Antibody Fv variants against a DUF4325 domain-containing protein

The target was a DUF4325 domain-containing protein from Bacteroidaceae.

Target sequence: MNEMIKLYDLFGTEIRSRSNADVLREKILDCNISIIDLSQITFISRSFADELCNLSESENIKIYNAKGIVKNMLSIVSESRKNKRIRKTDNAEMKEFSDFKSLSNFLSTIS

Starting Fv, numbered sequentially along each chain: VH: QVQLVQSGAEVKKPGASVKVSCKAFGYTFTKYDIHWVRQAPGQGLEWVGWILPNNGLTNYAQKFQGRVTMTRDTSISTAYMELSRLRSDDTAVYYCARTATSDPWLDNLGYWGQGTMVTVSS VL: DIQMTQSPSSVSASVGDRVTIACRASQSIDNNLNWYQQRPGKAPQLLIYAANKLQSGVPSRFSGSGSGTDFTLTINSLQPEDFATYYCQQHQSPHSTFGGGTKLEIK

Co-folded model of the target and the binder:
């Protein structure tokens, strides 16, 4: 049976710091985790989402139960990273979202 | 171009085992999940499980837990599915499939092997 | 496991018709639903992912809608190559499941 880690158990409902990805990476490597469960997570920062994408590229992981704003943030960041990889000379627009209102506004202006 | 090439058809007796191979071409084998899906004659698709080729970790449908083993050999970019204690209702075409993207929250199966017919008869 | 129920099990239609195929999940799967087309004797092909996103190379006459438990695949102006069997798939849970399929036949 594959080991799963529920991020709520590590971080609570909101994950705002890129440094939390370092904690997660260590846990994955130490415990041979292959599945990340986002149940009960109501918010992730753009910087943490970026580190999840970094992690998925290096560790071959699966993510389940991403919903709503969290899932949208992951999708937006993943698409932004694809554009950066294609055009290395372009600076990707990086937006730090520090609250739900800022993120909600941003998501509502994109499809 | 991405291609998955599977081993040839197999005829087995009840109680035997079968091991199907899936060789990957045209991409970095360790970057994408491999799923196994079967289809009995005249029936629908049934998900068997997945393997993460980078670390070899697996996840199986409950129905197959204890009878299926998925493995891979990264040196030859090949995934394997072994099904043991075969029964007549295991007669099916077995497909390997790769996800369309490497996004870990999407299991959109974009590339499929040609299928391997496994016939189990007494 | 999450059960996926497709309806109808088969439908008969003519070239040029509009066809709608339904898929219902036994519990909420958000938008974690894919649609596949399978022509006789061929491997399945991905049409729609994330409930409503068209896979690259798929004609725009295909569209998907829905979220939660109720989903539809719509084919506008059927073409001869669209006569096939269509499957939905959920990947909300680690144990993915397919619907039973809908066979689209020429009238």
């Amino acid at each position: 049976m594959n080991e799963m880690i529920k991020l709520y158990d590590l971080f609570g409902t909101e994950i705002r710091s890129r440094s939390n990805a370092d904690v997660l990476r260590e846990k994955i490597l130490d415990c041979n985790i292959s599945i990340i469960d986002l149940s009960q997570i109501t918010f992730i920062s753009r910087s943490f989402a970026d580190e999840l994408c970094n992690l998925s590229e290096s560790e071959n992981i699966k993510i389940y139960n991403a919903k709503g704003i969290v899932k949208n943030m992951l999708s937006i960041v993943s698409e932004s990273r694809k554009n950066k990889r294609i055009r290395k000379t372009d600076n990707a627009e990086m937006k730090e979202f520090s609250d739900f209102k800022s993120l909600s506004n941003f998501l509502s202006t994109i499809s | 171009q991405v291609q998955l090439v599977q081993s040839g058809a197999e005829v087995k007796k009840p109680g035997a085992s079968v091991k199907v191979s899936c060789k990957a071409f045209g991409y970095t084998f360790t970057k994408y999940d491999i799923h196994w899906v079967r289809q009995a004659p005249g029936q629908g698709l049934e998900w068997v499980g997945w393997i993460l080729p980078n670390n070899g970790l697996t996840n199986y449908a409950q129905k197959f837990q204890g009878r299926v083993t998925m493995t891979r050999d990264t040196s030859i970019s090949t995934a394997y599915m072994e099904l043991s204690r075969l029964r007549s209702d295991d007669t099916a075409v077995y497909y390997c499939a790769r996800t369309a993207t490497s996004d870990p929250w999407l299991d959109n199966l974009g590339y499929w092997g040609q299928g391997t017919m496994v016939t189990v008869s007494s | 496991d999450i059960q996926m129920t497709q309806s109808p099990s088969s439908v008969s239609a003519s070239v040029g018709d509009r066809v709608t195929i339904a898929c219902r999940a036994s519990q909420s799967i958000d938008n974690n639903l894919n649609w596949y087309q399978q022509r006789p004797g061929k491997a399945p092909q991905l049409l729609i992912y994330a409930a409503n996103k068209l896979q690259s190379g798929v004609p725009s006459r295909f569209s998907g809608s829905g979220s939660g438990t109720d989903f539809t695949l719509t084919i506008n102006s059927l073409q001869p190559e669209d006569f096939a069997t269509y499957y939905c798939q959920q990947h909300q849970s680690p144990h993915s499941t397919f619907g039973g399929g809908t066979k689209l036949e020429i009238k």

All structures and binding effects here were predicted by a model, and experiments might show something different.

Step 1, VH L52Y in CDR-H2, made the modelled interaction much weaker. VH Leu52 had rested against target Asn60 and Lys62, and with tyrosine there the Fv could not be placed reliably. The larger, stiffer ring probably did not fit the space that leucine filled. The starting Fv remained the working design.

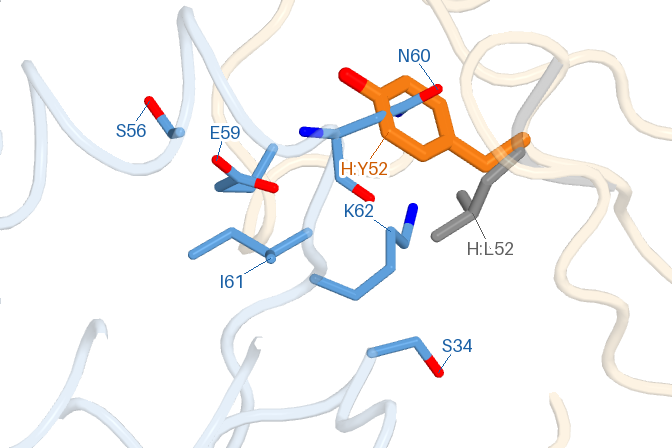
VH L52Y, overlaid on the earlier pose near target Asn60 and Lys62, with the old side chain in gray, the new one in orange and target residues in blue. Dashes in these pictures mark polar contacts in a single prediction; the text follows the consensus of the predictions, so the two can differ.

In step 2, the CDR-H2 swap VH T58L left the modelled interaction about the same. Threonine had no steady contact with the target, and leucine only grazed target Asn2, so the added hydrophobic surface apparently had little to cover. The swap was not kept.

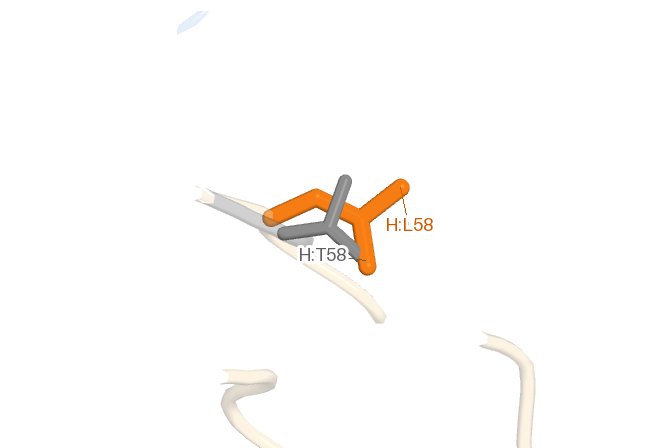
VH T58L, with the old binder overlaid on the new pose and no target residue near enough to draw.

Step 3 tried VL N31S in CDR-L1, with no real change in predicted strength. Asparagine had lain against target Lys71 and hydrogen-bonded to it. Serine kept just the hydrogen bond, while VH Asn55 gained one to target Ser34. A small polar group seemed sufficient here, but the working design retained asparagine.

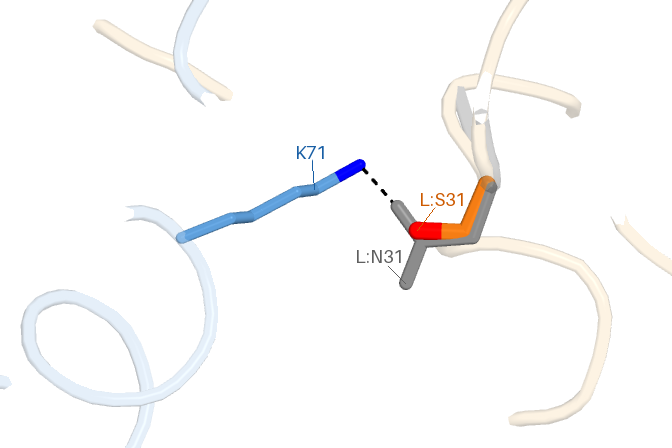
VL N31S beside target Lys71, with the old binder overlaid on the new pose.

With VL N31Y in step 4, the modelled interaction became far weaker. No dependable binding pose emerged, so the fate of the bond to target Lys71 was unclear. Since serine had been tolerated, the bulk of tyrosine was the likely problem, and the swap was dropped.

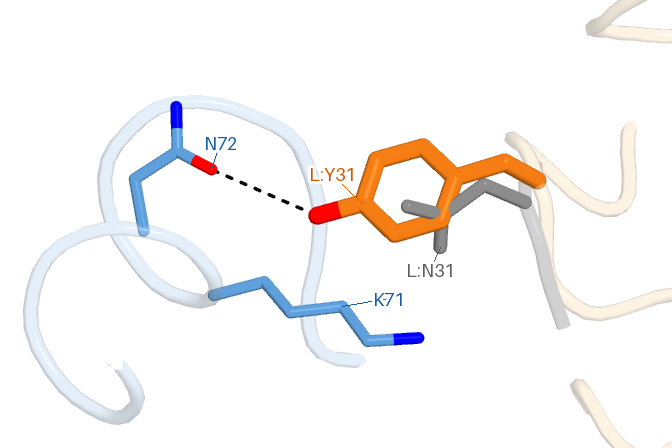
VL N31Y near target Lys71 and Asn72.

Step 5, VH D33L in CDR-H1, made little difference to the modelled interaction. Aspartate had formed a hydrogen bond with target Asn60 and a salt bridge with target Lys62, whereas leucine simply leaned on that lysine. Nearby contacts shifted too: the backbone of VH Asn54 lost its bond to target Asn60, and that of VH Pro104 gained one to target Lys62. The charge appeared dispensable, perhaps because VH Asp107 also paired with the lysine. Aspartate stayed.

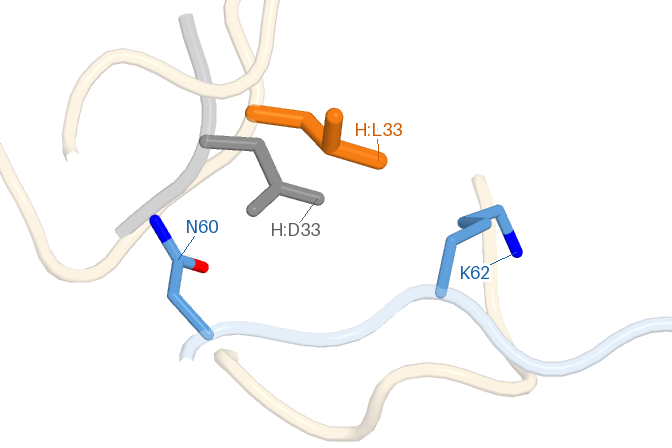
VH D33L with target Asn60 and Lys62.

VH T30V, also in CDR-H1, was step 6, and predicted binding held about level. Both of these similarly sized side chains merely brushed target Asn60, which suggested that the threonine hydroxyl did little at the interface. The working design was unchanged.

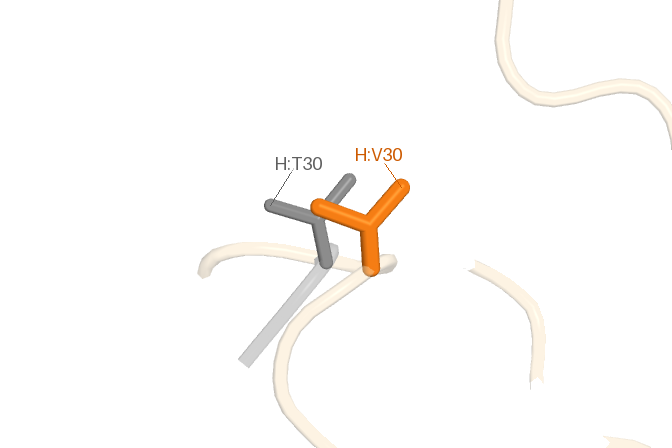
VH T30V, with no target residue close enough to show.

Step 7 introduced VH P104Q in CDR-H3, and the modelled interaction got weaker. Proline had nestled against target Ser56, Ile61, Lys62 and Ile63, with a main-chain hydrogen bond to the strand at Ile63. The glutamine variant gave no trustworthy pose and was set aside. Proline's compact ring may have helped hold the loop in a shape that matched the strand.

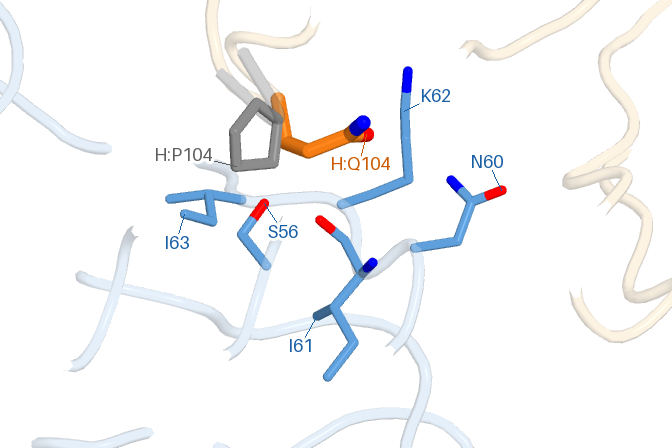
VH P104Q among target Ser56, Ile61, Lys62 and Ile63.

In step 8, VH N54K in CDR-H2 made the modelled interaction much stronger. Asparagine had touched target Asn60 and bonded to it through its own backbone. Lysine preserved this and added a salt bridge to target Glu59 and a hydrogen bond to the backbone of target Ser58. Its long, positive side chain plausibly suited this acidic helix end, where backbone carbonyls tend to be exposed. Elsewhere, VH Asn55 bonded to target Ser34 and VH Leu57 met target Ile35. This variant became the working design.

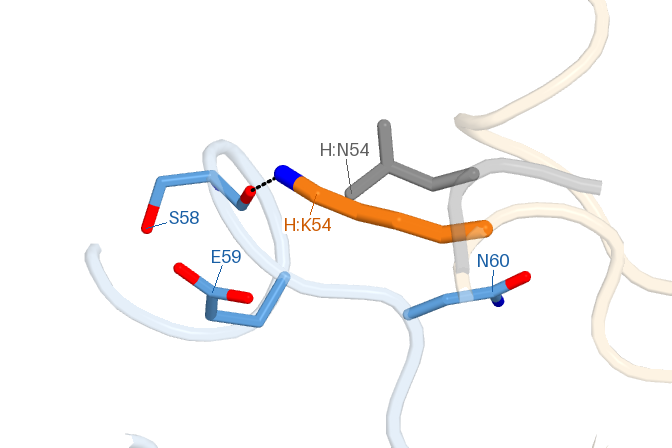
VH N54K alongside target Ser58, Glu59 and Asn60.

Step 9, VL N31D, weakened the modelled interaction. Aspartate replaced the hydrogen bond to target Lys71 with a salt bridge, but neighbouring VL Asp30 lost its own bridge to that lysine. The adjacent acids may have competed for the same partner, adding repulsion without any net gain in pairing. Asparagine was retained.

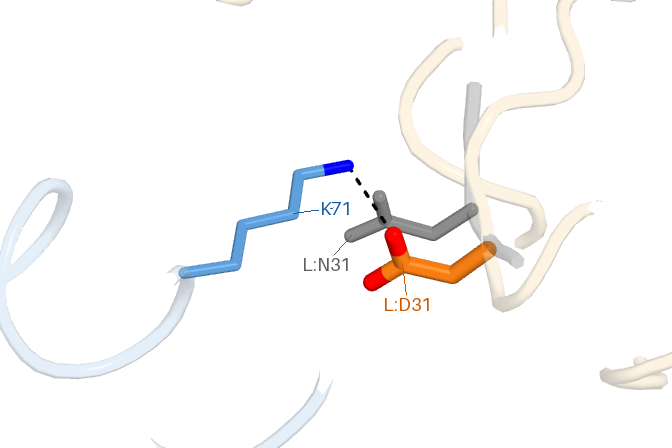
VL N31D next to target Lys71.

After VH L57Y in CDR-H2, step 10, the modelled interaction was about as strong as before. Leucine had covered target Ser34 and Ile35, while tyrosine lay against target Asn32 and Ser34 and hydrogen-bonded to Asn32. VH Asn55 switched from target Ser34 to the backbone of target Asn60, and the backbone of VH Thr58 bonded to target Asn2. These exchanges seemed to cancel out, and the swap was not carried forward.

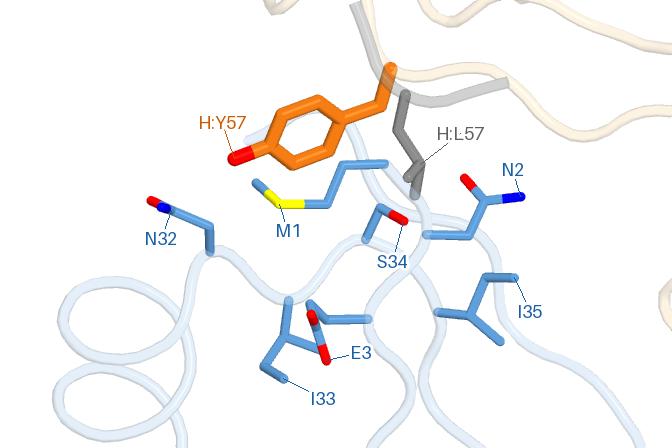
VH L57Y near target Asn2, Asn32, Ser34 and Ile35.

Step 11 placed VH W105S in CDR-H3, and the modelled interaction weakened sharply. Tryptophan had sat against target Cys53, Ile63, Leu74 and Ser78, a largely nonpolar patch spanning strand and helix. With serine, the Fv's position became uncertain. So small and polar a side chain presumably could not cover the patch, and it was rejected.

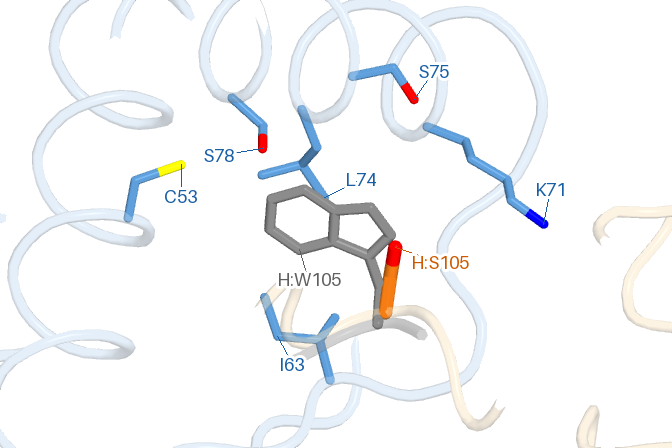
VH W105S with target Cys53, Ile63, Leu74 and Ser78.

Step 12 repeated VH P104Q, now alongside VH Lys54, and again the modelled interaction was weaker. This time glutamine kept proline's contacts, including the main-chain bond to target Ile63. Other contacts were reshuffled, with VH Leu57 leaving target Ile35 and VL Asp30 losing its salt bridge to target Lys71. The local contacts did not explain the result, though lost loop rigidity would fit both attempts. Proline stayed.

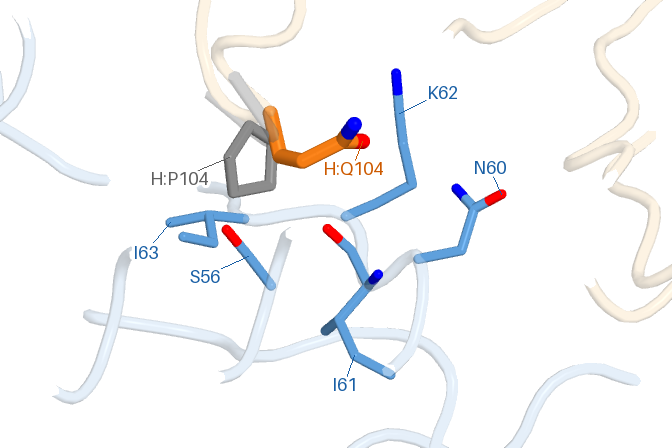
VH P104Q beside target Ser56, Asn60, Ile61, Lys62 and Ile63.

With step 13, VH W105F, the modelled interaction grew stronger. Phenylalanine gave up tryptophan's contact with target Cys53, kept target Ile63, Leu74 and Ser78, and reached Lys71 and Ser75 on the target helix. VH Asp107 also engaged target Tyr64, although VH Asp33 and Asn55 lost hydrogen bonds. Taken with the serine result, this suggested that the patch needed a sizeable hydrophobic group and that the smaller ring seated better along the helix. The swap joined the working design.

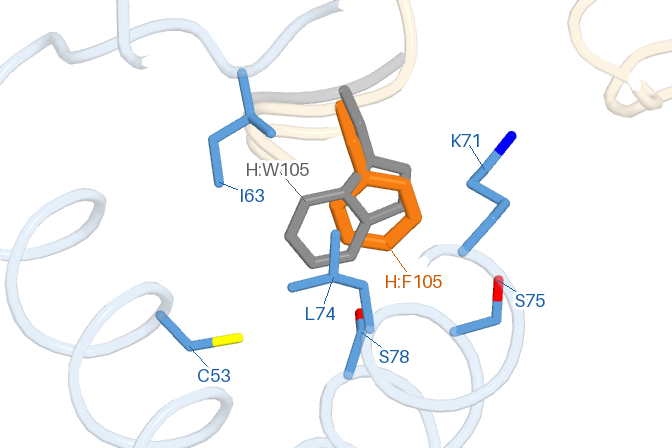
VH W105F among target Cys53, Ile63, Lys71, Leu74, Ser75 and Ser78.

Step 14, VH L57D, produced no appreciable shift in predicted strength. Leucine had by then been touching target Asn32 and Ser34, and aspartate contacted only Ser34, adding a hydrogen bond. As aliphatic, aromatic and acidic residues had fared alike, this polar target loop appeared undemanding. Leucine was left in place.

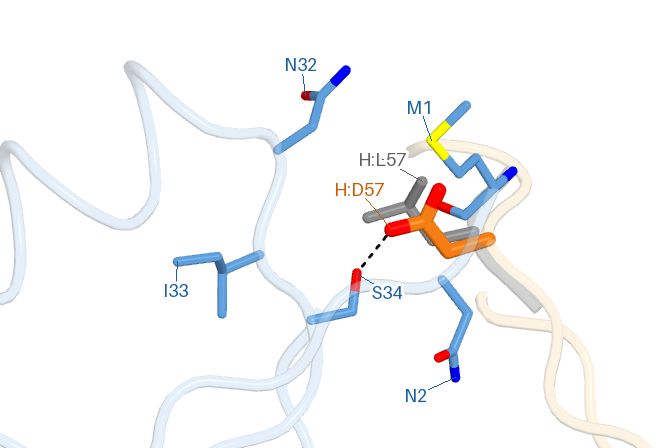
VH L57D near target Asn32, Ile33 and Ser34.

In step 15, the CDR-H2 swap VH W50L left the modelled interaction far weaker. Tryptophan had spread across target Ser34, Ile35 and Lys62 and hydrogen-bonded to target Tyr64. The leucine variant could not be positioned with confidence, probably because it offered neither the broad ring nor its hydrogen-bond donor. It was discarded.

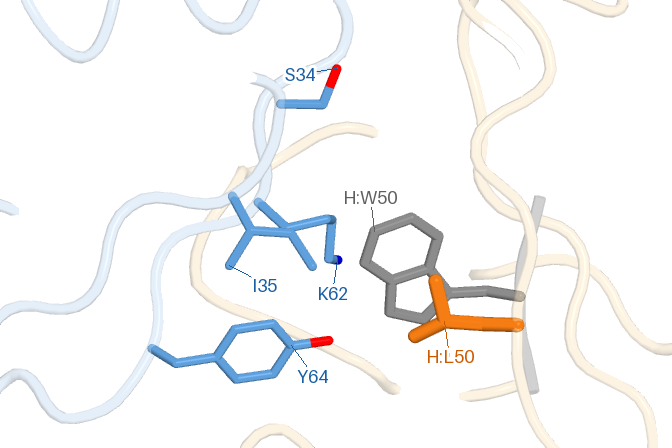
VH W50L with target Ser34, Ile35, Lys62 and Tyr64.

VH D107V in CDR-H3, step 16, greatly weakened the modelled interaction. Aspartate had made a salt bridge to target Lys62 and a hydrogen bond to target Tyr64, whereas valine scarcely reached the tyrosine. VH Phe105 also came away from target Ile63 and Lys71, and VH Lys54 lost its backbone bond to target Asn60. The carboxylate may therefore have helped seat the surrounding loops, and the working design kept it.

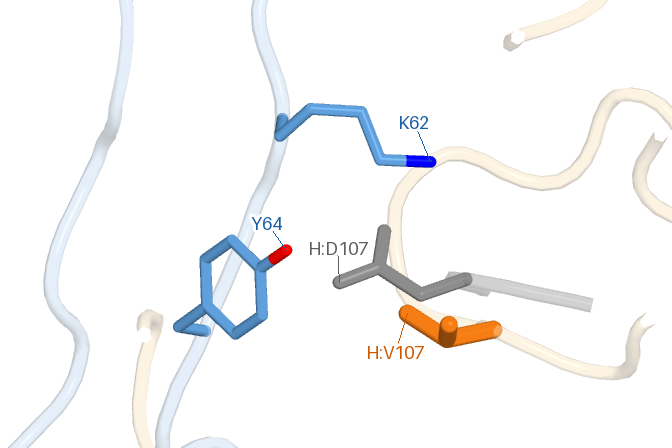
VH D107V beside target Lys62 and Tyr64.

Step 17 was VL H91G in CDR-L3, which strengthened the modelled interaction. Histidine and glycine each made only glancing contact with target Tyr64, so direct contacts did not account for the gain. Neighbouring VL Gln92, however, acquired a hydrogen bond to the backbone of target Ala66. Removing the side chain may have given the loop the room or flexibility to settle there. The swap was adopted.

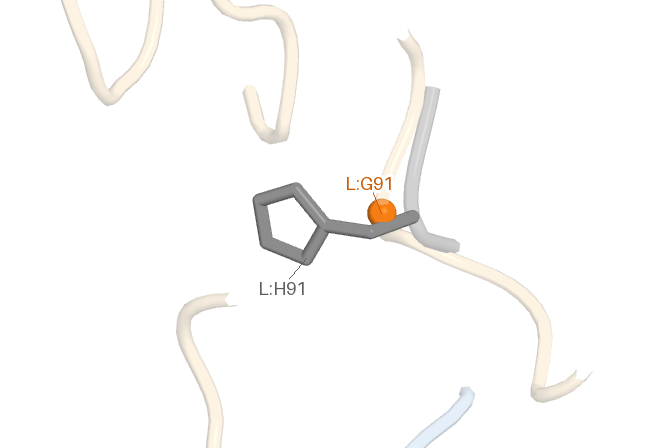
VL H91G, with no target residue within drawing range.

The best design overall combined VH N54K/W105F with VL H91G. Its modelled interaction was much stronger than that of the starting Fv, and its interface was predicted with confidence.

Final Fv: VH: QVQLVQSGAEVKKPGASVKVSCKAFGYTFTKYDIHWVRQAPGQGLEWVGWILPKNGLTNYAQKFQGRVTMTRDTSISTAYMELSRLRSDDTAVYYCARTATSDPFLDNLGYWGQGTMVTVSS VL: DIQMTQSPSSVSASVGDRVTIACRASQSIDNNLNWYQQRPGKAPQLLIYAANKLQSGVPSRFSGSGSGTDFTLTINSLQPEDFATYYCQQGQSPHSTFGGGTKLEIK

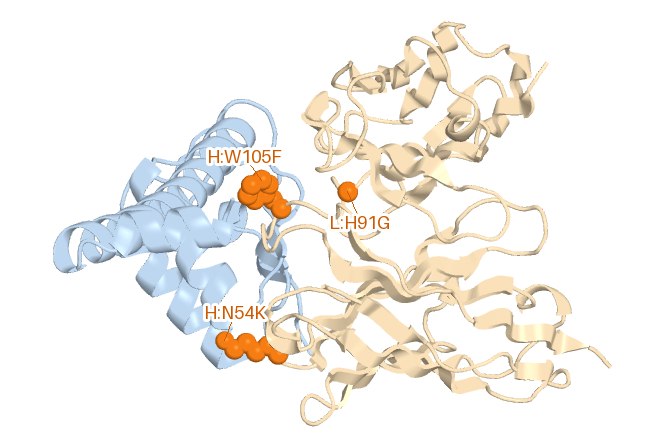
The whole final complex, with the target in pale blue, the Fv in pale orange and the side chains that differ from the start as orange spheres.

The predictions favored a binder that gripped the target strand from Lys62 to Tyr64 and the helix face from Lys71 to Ser78. That grip rested on a broad tryptophan at VH 50, a rigid proline at VH 104, an aromatic ring at VH 105, preferably phenylalanine, and an aspartate at VH 107 facing target Lys62 and Tyr64. They also favored glycine at VL 91 and lysine at VH 54. In the final model, that lysine still held target Ser58 and Asn60, though its salt bridge to target Glu59 was no longer seen.

Leucine suited VH 52, and a small neutral hydrogen-bonding residue suited VL 31, while the swaps tried at VH 30, 33, 57 and 58 barely moved predicted binding. The predictions argued against tyrosine at VH 52 or VL 31, an acid at VL 31 beside VL Asp30, glutamine at VH 104, and giving up either the rings at VH 50 and 105 or the carboxylate at VH 107.